# A nanobody against a DUF695 domain-containing protein

The nanobody covers a stretch of beta strands and adjoining loops on its target, a DUF695 domain-containing protein from Cytophagales. Aromatic and aliphatic side chains share this surface with polar and charged ones.

Target sequence: MNLERYPIKASADFQEFKFISIGPKGEIKKMVRFTEMPVADSVLRIYNLAFGDYSEEKENLIDDLIVSDNKDPQRILATVAEAVITFTNKRPGAFVFAQGNTPARARYYAMGVAANLPELEKMFDIWGTLDGNGWELFQRNRRYEALLAKRR

Starting nanobody: EVQLVESGGGVVQPGGSLRLSCAASGFLSRFIIVYWYRQAAGIERELIASIFLDGSTNYVDSVKGRFTISRDNSENTMYLQMNSLRAEDTGLYYCASLRLFVGSPNRGTIYWGQGTLVTVSS

A model of the two together, with the target as the first chain:
Amino acid sequence: MNLERYPIKASADFQEFKFISIGPKGEIKKMVRFTEMPVADSVLRIYNLAFGDYSEEKENLIDDLIVSDNKDPQRILATVAEAVITFTNKRPGAFVFAQGNTPARARYYAMGVAANLPELEKMFDIWGTLDGNGWELFQRNRRYEALLAKRR
Amino acid sequence: EVQLVESGGGVVQPGGSLRLSCAASGFLSRFIIVYWYRQAAGIERELIASIFLDGSTNYVDSVKGRFTISRDNSENTMYLQMNSLRAEDTGLYYCASLRLFVGSPNRGTIYWGQGTLVTVSS
């Protein structure tokens, strides 16, 4: 990984990854959480990626609707990519699904994949969907609503 | 709303073949995986075959080597080629498809067809 990233702290089950964004707004607590999606009778293990601000006072709930900005999007996205790699190292063949709750969040995830693509392509097959009408192999400069990554 | 419509069921003798089709009302490529299930009378539905976006397939042991699943995204149709049919293959055959989408909560949803009857009898 050639991009600068924040140190991460993983939970014991490697499903929660915490780090601290540092910048003009001070220290902002960030979390990546992977939760298995409830898909009946599926042979697939698909995990939803949730990412955002968190606090211990709110029982570690992730606020994925607020975009707090320390002017560090590339560093944050490289850190999220590291969390995805670390999570899937323990789970060969796992799928990670990421969809933003807003168009800005969706663009944020696609930007993170594009910036980290040289490393991610070695380990993942990655698809995106533009409007829920079809999945295609990930391409740069597309406005995907959601992303799906399969660890090889 | 997504609609899946199966066809191709019928009566066939043991050792015979049938090809089932499942037509999707929208783009089949919207589904990350498509399935065939079967249900014998009085039994829960059984997953028998699946095919993922990249064309990779999975089969239960009882149908391996005899059944072949395929998908044609350009025709929005999924197929099940069934060869060397046996009496225990008799049942309703359902196609199903998994769609992922953001909602409240985020989830995968399985859409089901109505089923097509296959009867294997001498």

Initially, the binding loop CDR1 lies by target Trp135 and Leu44, CDR2 by target Trp127 and Lys150, and CDR3 by target Ile46 and Phe97. Structures and outcomes alike are computed, not measured, and reflect how a model rates each variant's interface. Each trial starts from the best design so far and is compared with it.

## Trial 1: p.Ile33Leu + p.Phe52Tyr + p.Arg99Tyr

What happens with a mutation in each binding loop?

The variant ranks worse and is dropped. Originally, binder Ile33 rests on target Leu44, binder Phe52 meets target Leu44, Phe95 and Trp127, and binder Arg99 hydrogen-bonds to the backbone of target Gly132. The variant cannot be placed reliably, so its contacts offer no explanation.

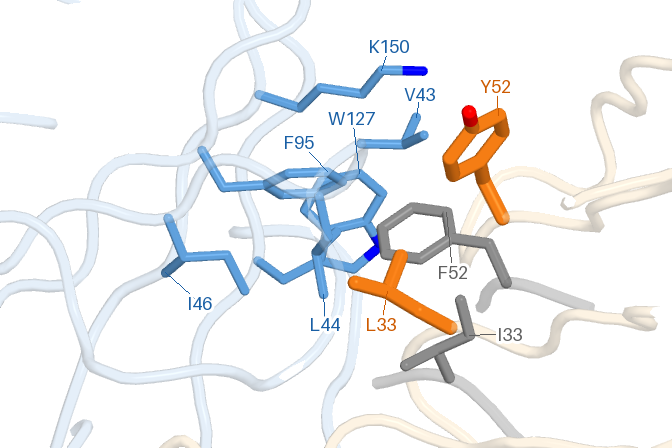
Binder p.Phe52Tyr + p.Ile33Leu, with old side chains gray, new ones orange, and target residues including Leu44, Phe95 and Trp127 blue. Each close-up shows one of several predicted models, with close polar atoms joined by dashes; the text counts only contacts that most of the models share.

## Trial 2: p.Ser29Ile + p.Ile33Asp + p.Ile110Asp

How do two new aspartates and a new isoleucine fare?

Predicted binding is greatly reduced, and the pose is uncertain. Binder Ser29 had a backbone hydrogen bond with target Trp135, while the replaced isoleucines lay on target Leu44 and near Val39 and Ala40. Putting charge beside these nonpolar groups is probably costly.

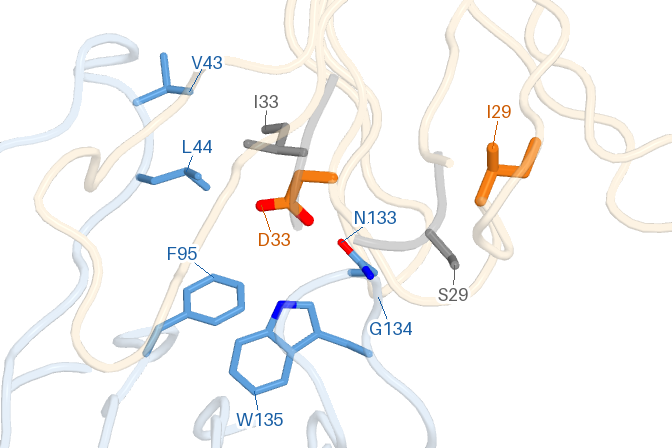
Binder p.Ile33Asp + p.Ser29Ile with target Leu44 and Trp135.

## Trial 3: p.Ser50Lys + p.Leu100Val

What follows from adding a lysine and shortening a leucine?

The design comes out far behind in the prediction, without a dependable pose. Binder Leu100 had reached target Ile46 and Phe97, and valine may fit them less well. Binder Ser50 had no lasting target contact, but a long, charged replacement could also interfere.

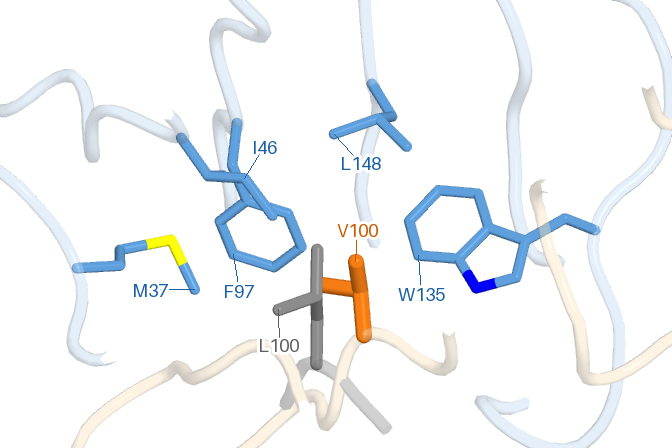
Binder p.Leu100Val with target Ile46 and Phe97.

## Trial 4: p.Leu53Asp + p.Leu100Thr

What if two leucines become polar?

Predicted affinity decreases sharply. Binder Leu53 had covered target Trp127 and Trp135, and binder Leu100 target Ile46 and Phe97. The new contacts are uncertain, but small polar groups plausibly make poor partners for this oily surface.

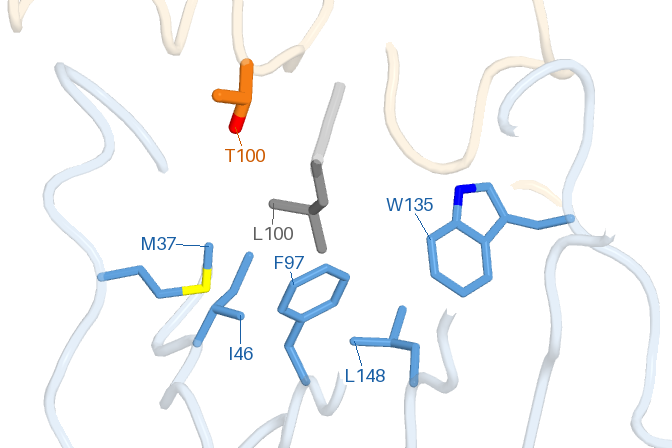
Binder p.Leu100Thr, overlaid on the earlier pose, with target Ile46 and Phe97.

## Trial 5: p.Leu100Gly + p.Phe101Gly

How does CDR3 respond to adjacent glycines?

This variant ranks far worse and has no trustworthy placement. Glycine removes the binder side chain that met target Ile46 and Phe97, along with the ring that grazed target Gln99. It may also loosen the loop.

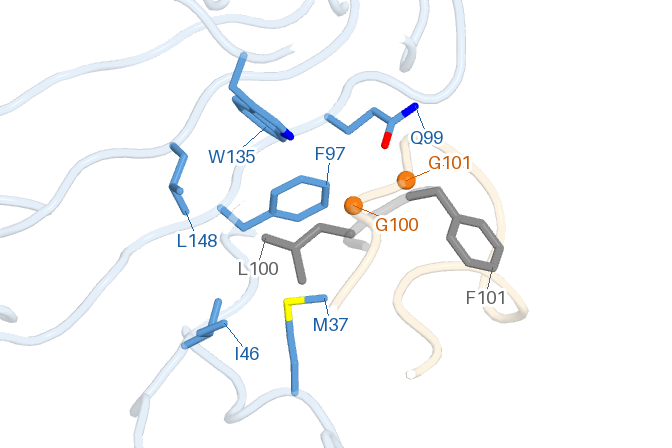
Binder p.Leu100Gly + p.Phe101Gly, overlaid on the earlier pose, with target Ile46, Phe97 and Gln99.

## Trial 6: p.Ile32Trp + p.Ser50Met + p.Arg99Ser

What comes of enlarging two side chains and shrinking another?

Predicted binding is reduced. Binder Ile32 had fitted against target Trp135 and Leu148, where tryptophan may be too bulky, and the binder's hydrogen bond to target Gly132 may also suffer. With the pose unresolved, both ideas are tentative.

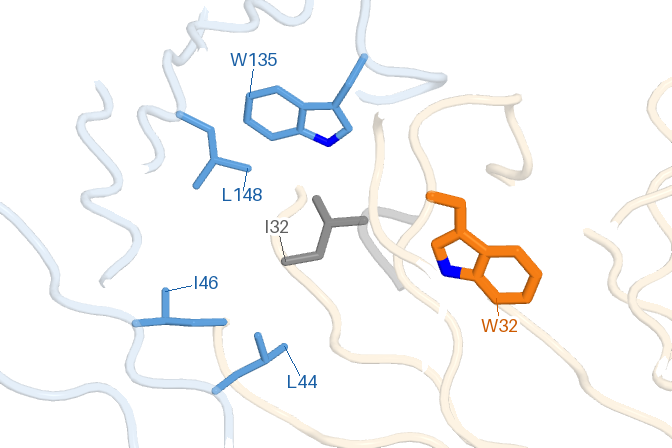
Binder p.Ile32Trp with target Trp135 and Leu148.

## Trial 7: p.Arg30Ser

Does swapping this CDR1 arginine for serine matter?

Predicted binding is essentially unchanged, so the starting design stays. Either residue leans on target Asn133, suggesting that arginine's length and charge are dispensable. New contacts elsewhere, with target Trp135 and Gln99, bring no clear advantage.

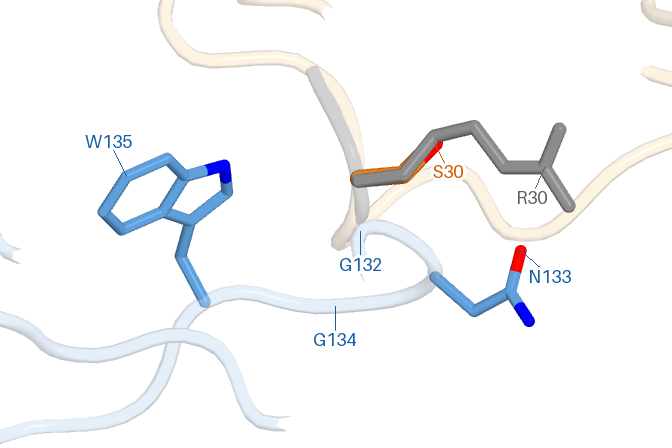
Binder p.Arg30Ser with target Asn133 and Trp135.

## Trial 8: p.Ser50Thr + p.Leu53Gln + p.Leu98Asn

What if neutral amides replace two leucines, alongside a new threonine?

The variant falls far behind in the prediction. Binder Leu53 had lain against target Trp127 and Trp135, and binder Leu98 against target Val39. No reliable pose emerges, but lost hydrophobic contact is a reasonable guess, since even uncharged amides are costly to bury.

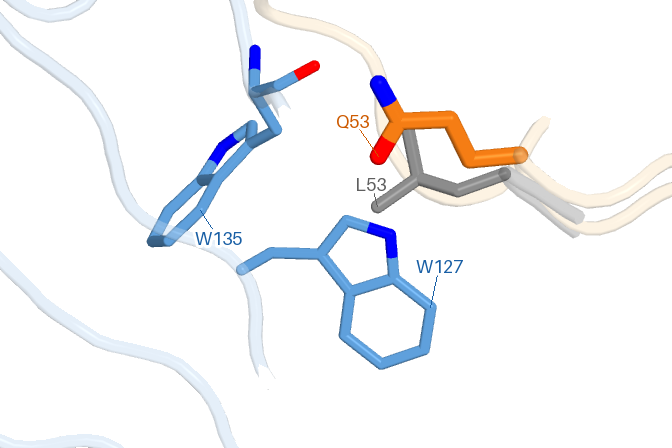
Binder p.Leu53Gln, overlaid on the earlier pose, with target Trp127 and Trp135.

## Trial 9: p.Asn106Pro

What does a proline do here in CDR3?

Predicted affinity increases greatly, giving a new best design so far. Binder Asn106 had hydrogen-bonded to target Asn48; proline instead nestles against target Asn48, Phe97 and Gln99. The backbone of binder Gly103 also gains a hydrogen bond to target Gln99. Proline's ring probably supplies nonpolar contact while holding the loop in a suitable shape.

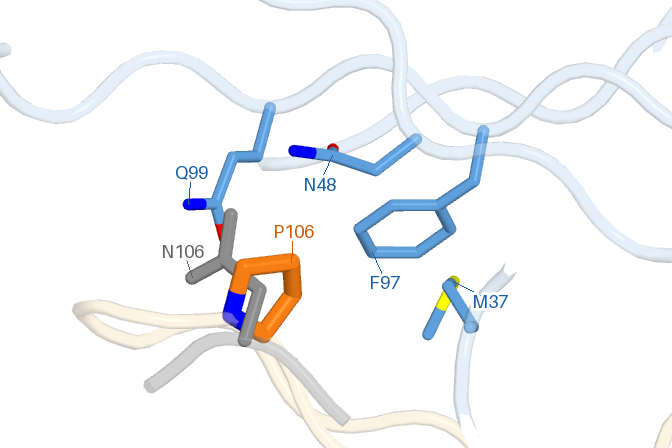
Binder p.Asn106Pro with target Asn48, Phe97 and Gln99.

## Trial 10: p.Phe52Ser + p.Leu98Val + p.Leu100Tyr

How do two smaller side chains combine with a larger one?

Together they rank far worse. Binder Ser52 keeps contact with target Phe95 but loses Trp127 and Lys150, while binder Val98 still meets target Val39. Binder Tyr100 retains target Ile46 but trades Phe97 and Trp135 for Met37 and Val39. Poorer coverage of the target's aromatic rings may be responsible.

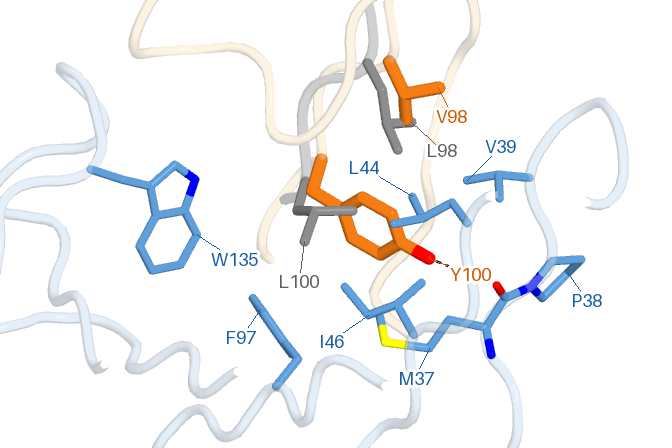
Binder p.Leu100Tyr + p.Leu98Val with target Met37, Val39, Ile46 and Phe97.

## Trial 11: p.Arg30Gln + p.Ile32Val + p.Phe52Glu

What if CDR1 is trimmed while CDR2 gains an acid?

The design comes out ahead in the prediction, and all three mutations carry forward. Binder Glu52 gives up phenylalanine's contacts with target Phe95 and Trp127, but lies along target Leu44 and forms a salt bridge with Lys150. Binder Val32 meets target Phe95 and Leu148, where isoleucine met Leu44, Trp135 and Leu148. Binder Gln30 remains peripheral. The charge pair is a plausible contributor, though no variant isolates it.

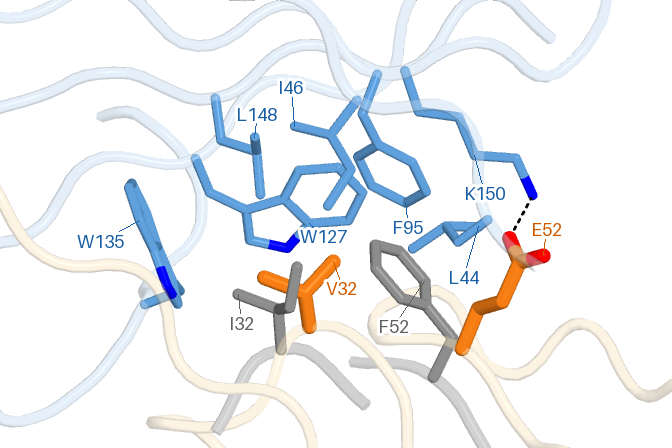
Binder p.Ile32Val + p.Phe52Glu with target Leu44, Phe95, Leu148 and Lys150.

## Trial 12: p.Gly108Ser

What is the effect of giving this glycine a small polar side chain?

The ranking stays about level, and glycine is retained. Binder Ser108 turns a glancing contact into a hydrogen bond with the backbone of target Pro38, while binder Leu100 loses target Trp135. Such a bond may gain little over bonding to water.

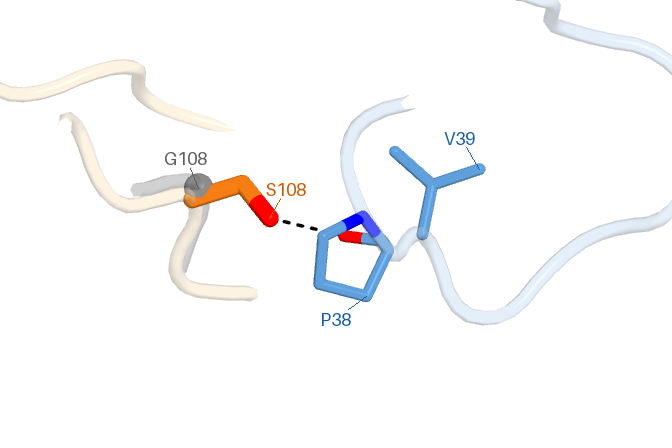
Binder p.Gly108Ser with target Pro38 and Val39.

## Trial 13: p.Ser29Trp + p.Val102His

How do new rings in CDR1 and CDR3 fare?

Predicted binding is strongly reduced. Binder His102 keeps valine's contacts with target Gln99 and Glu145 and adds a hydrogen bond to the latter. However, binder Trp29 only brushes target Gly134, losing serine's backbone bond with target Trp135, and binder Arg99 releases target Gly132. Disruption along this target loop may outweigh the new bond.

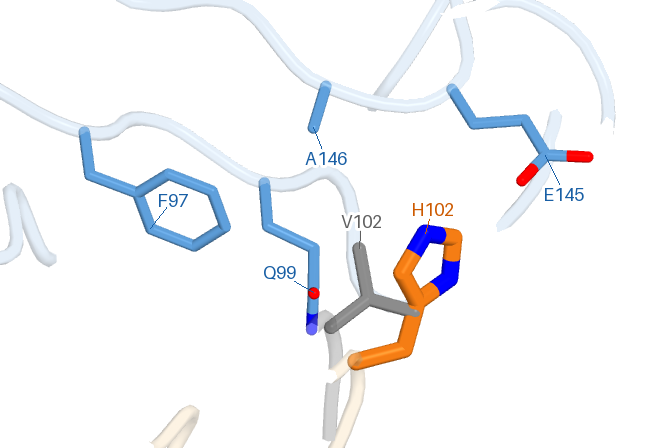
Binder p.Val102His with target Gln99 and Glu145.

## Trial 14: p.Arg99Lys + p.Arg107Lys

Does exchanging arginines for lysines make a difference?

The variant ranks better and becomes the best design so far. Binder Lys99 preserves the bond to target Gly132 and adds one to Asn133, which binder Gln30 now also rests against. Binder Lys107, like arginine, only skims target Met37. The contacts point toward Lys99, but the mutations are not tested separately.

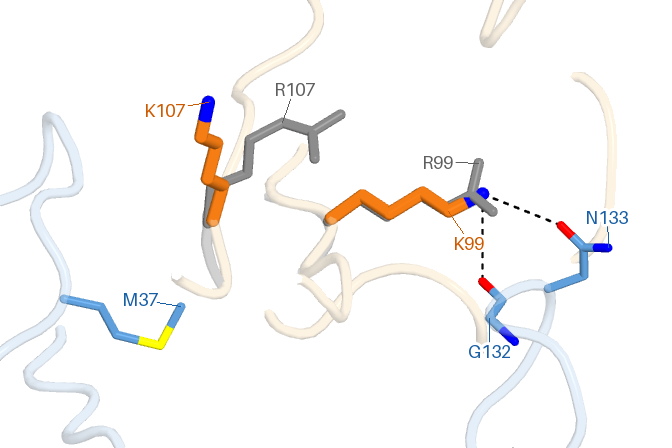
Binder p.Arg99Lys + p.Arg107Lys with target Met37, Gly132 and Asn133.

## Trial 15: p.Ser56Thr + p.Leu100Pro + p.Ile110Thr

What results from another proline and two threonines?

Predicted affinity decreases steeply. Binder Thr56 loses serine's hydrogen bond to target Lys150, and binder Thr110 draws back from target Ala40. Binder Pro100 contacts target Phe97 and Trp135 but no longer Ile46. Any of these losses could contribute.

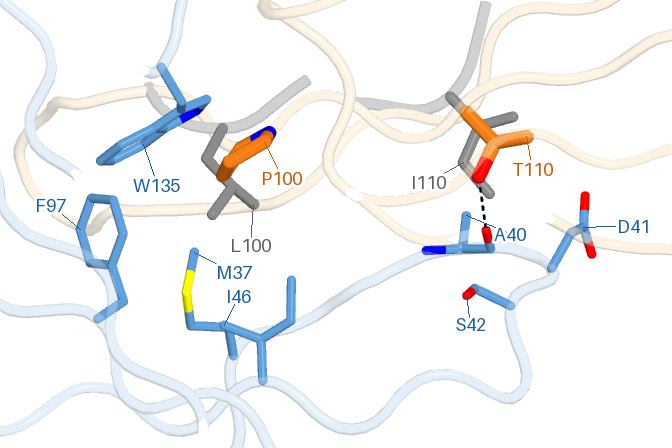
Binder p.Leu100Pro + p.Ile110Thr with target Ala40, Ile46 and Phe97.

## Trial 16: p.Leu98Trp + p.Lys99His + p.Leu100Trp

What if three consecutive CDR3 residues become aromatic?

The design ranks far worse. The tryptophans keep the leucines' target partners, Val39, Ile46 and Phe97, and make further contacts. Yet binder His99 loses the bonds to target Gly132 and Asn133, and binder Ser29 its bond to target Trp135. The added bulk may push neighboring parts of the interface apart.

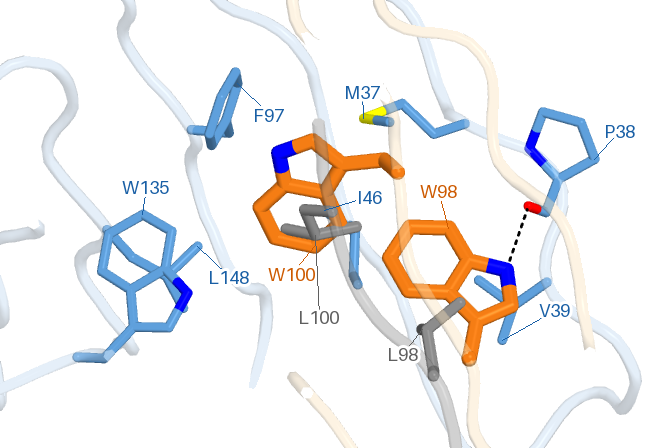
Binder p.Leu100Trp + p.Leu98Trp with target Val39, Ile46 and Phe97.

## Trial 17: p.Glu52Phe + p.Pro106Gly

What happens when phenylalanine returns and glycine replaces proline?

The pair comes out far behind in the prediction. Binder Phe52 touches target Leu44 but cannot form the salt bridge with Lys150. Binder Gly106 makes a backbone hydrogen bond to target Asn48, in place of proline's fit against target Met37, Asn48, Phe97 and Gln99. This agrees with a role for the proline ring, although both mutations may matter.

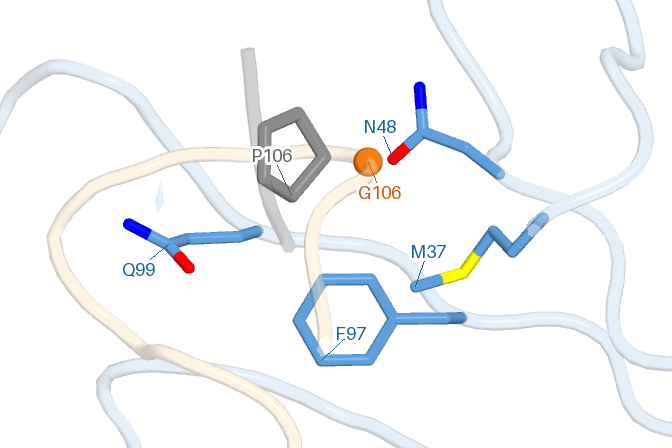
Binder p.Pro106Gly with target Met37, Asn48, Phe97 and Gln99.

## Trial 18: p.Phe27Tyr + p.Leu53Lys

How do an extra hydroxyl in CDR1 and a positive charge in CDR2 fare?

Predicted binding is much reduced. Binder Tyr27 loses a faint contact with target Asn133. Binder Lys53 still lies on target Trp127 and Trp135, but binder Lys99 loses its bonds to target Gly132 and Asn133. Those losses, or the cost of partly burying a charge, could explain the result.

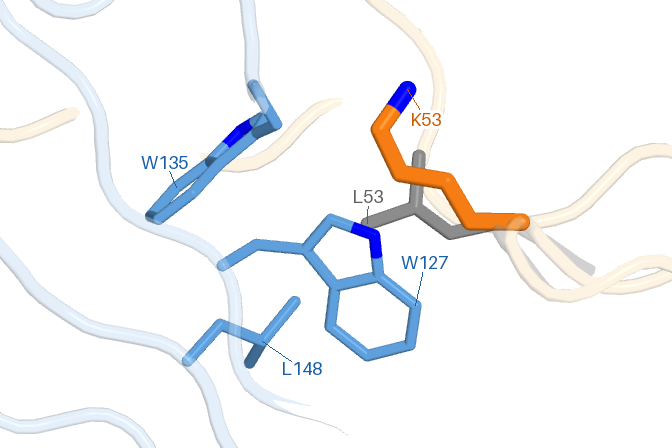
Binder p.Leu53Lys with target Trp127 and Trp135.

## The design with p.Arg30Gln + p.Ile32Val + p.Phe52Glu + p.Arg99Lys + p.Asn106Pro + p.Arg107Lys

The overall best design combines the mutations of trials 9, 11 and 14. It ranks far better than the start, with a confidently predicted interface.

Final sequence: EVQLVESGGGVVQPGGSLRLSCAASGFLSQFVIVYWYRQAAGIERELIASIELDGSTNYVDSVKGRFTISRDNSENTMYLQMNSLRAEDTGLYYCASLKLFVGSPPKGTIYWGQGTLVTVSS

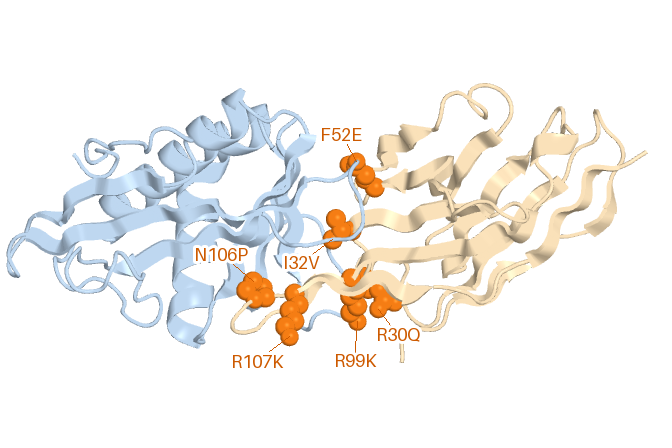
The final complex, with the target pale blue, the binder pale orange and side chains that differ from the start as orange spheres.

The predictions favor medium-sized nonpolar side chains over the target's hydrophobic surface: binder Leu100 on target Ile46 and Phe97, Leu53 on target Trp127 and Trp135, Leu98 on target Val39, Ile33 on target Leu44, and Val32 on target Phe95 and Leu148. Binder Pro106, beside target Phe97, has the clearest support, since its gain comes from a single mutation.

Around this core, they favor matched polar groups. Binder Glu52, Asp54 and Ser56 engage target Lys150, binder Lys99 bonds to target Gly132 and Asn133, and the backbone of binder Ser29 pairs with that of target Trp135.

The changes to avoid are inferred from combined mutations: polar or charged replacements for binder Leu53, smaller or aromatic replacements for binder Leu100, and tryptophan at binder positions 29, 32 or 98. An extra hydrogen bond need not improve predicted binding, and the favored designs add polar contacts while keeping the leucines in place.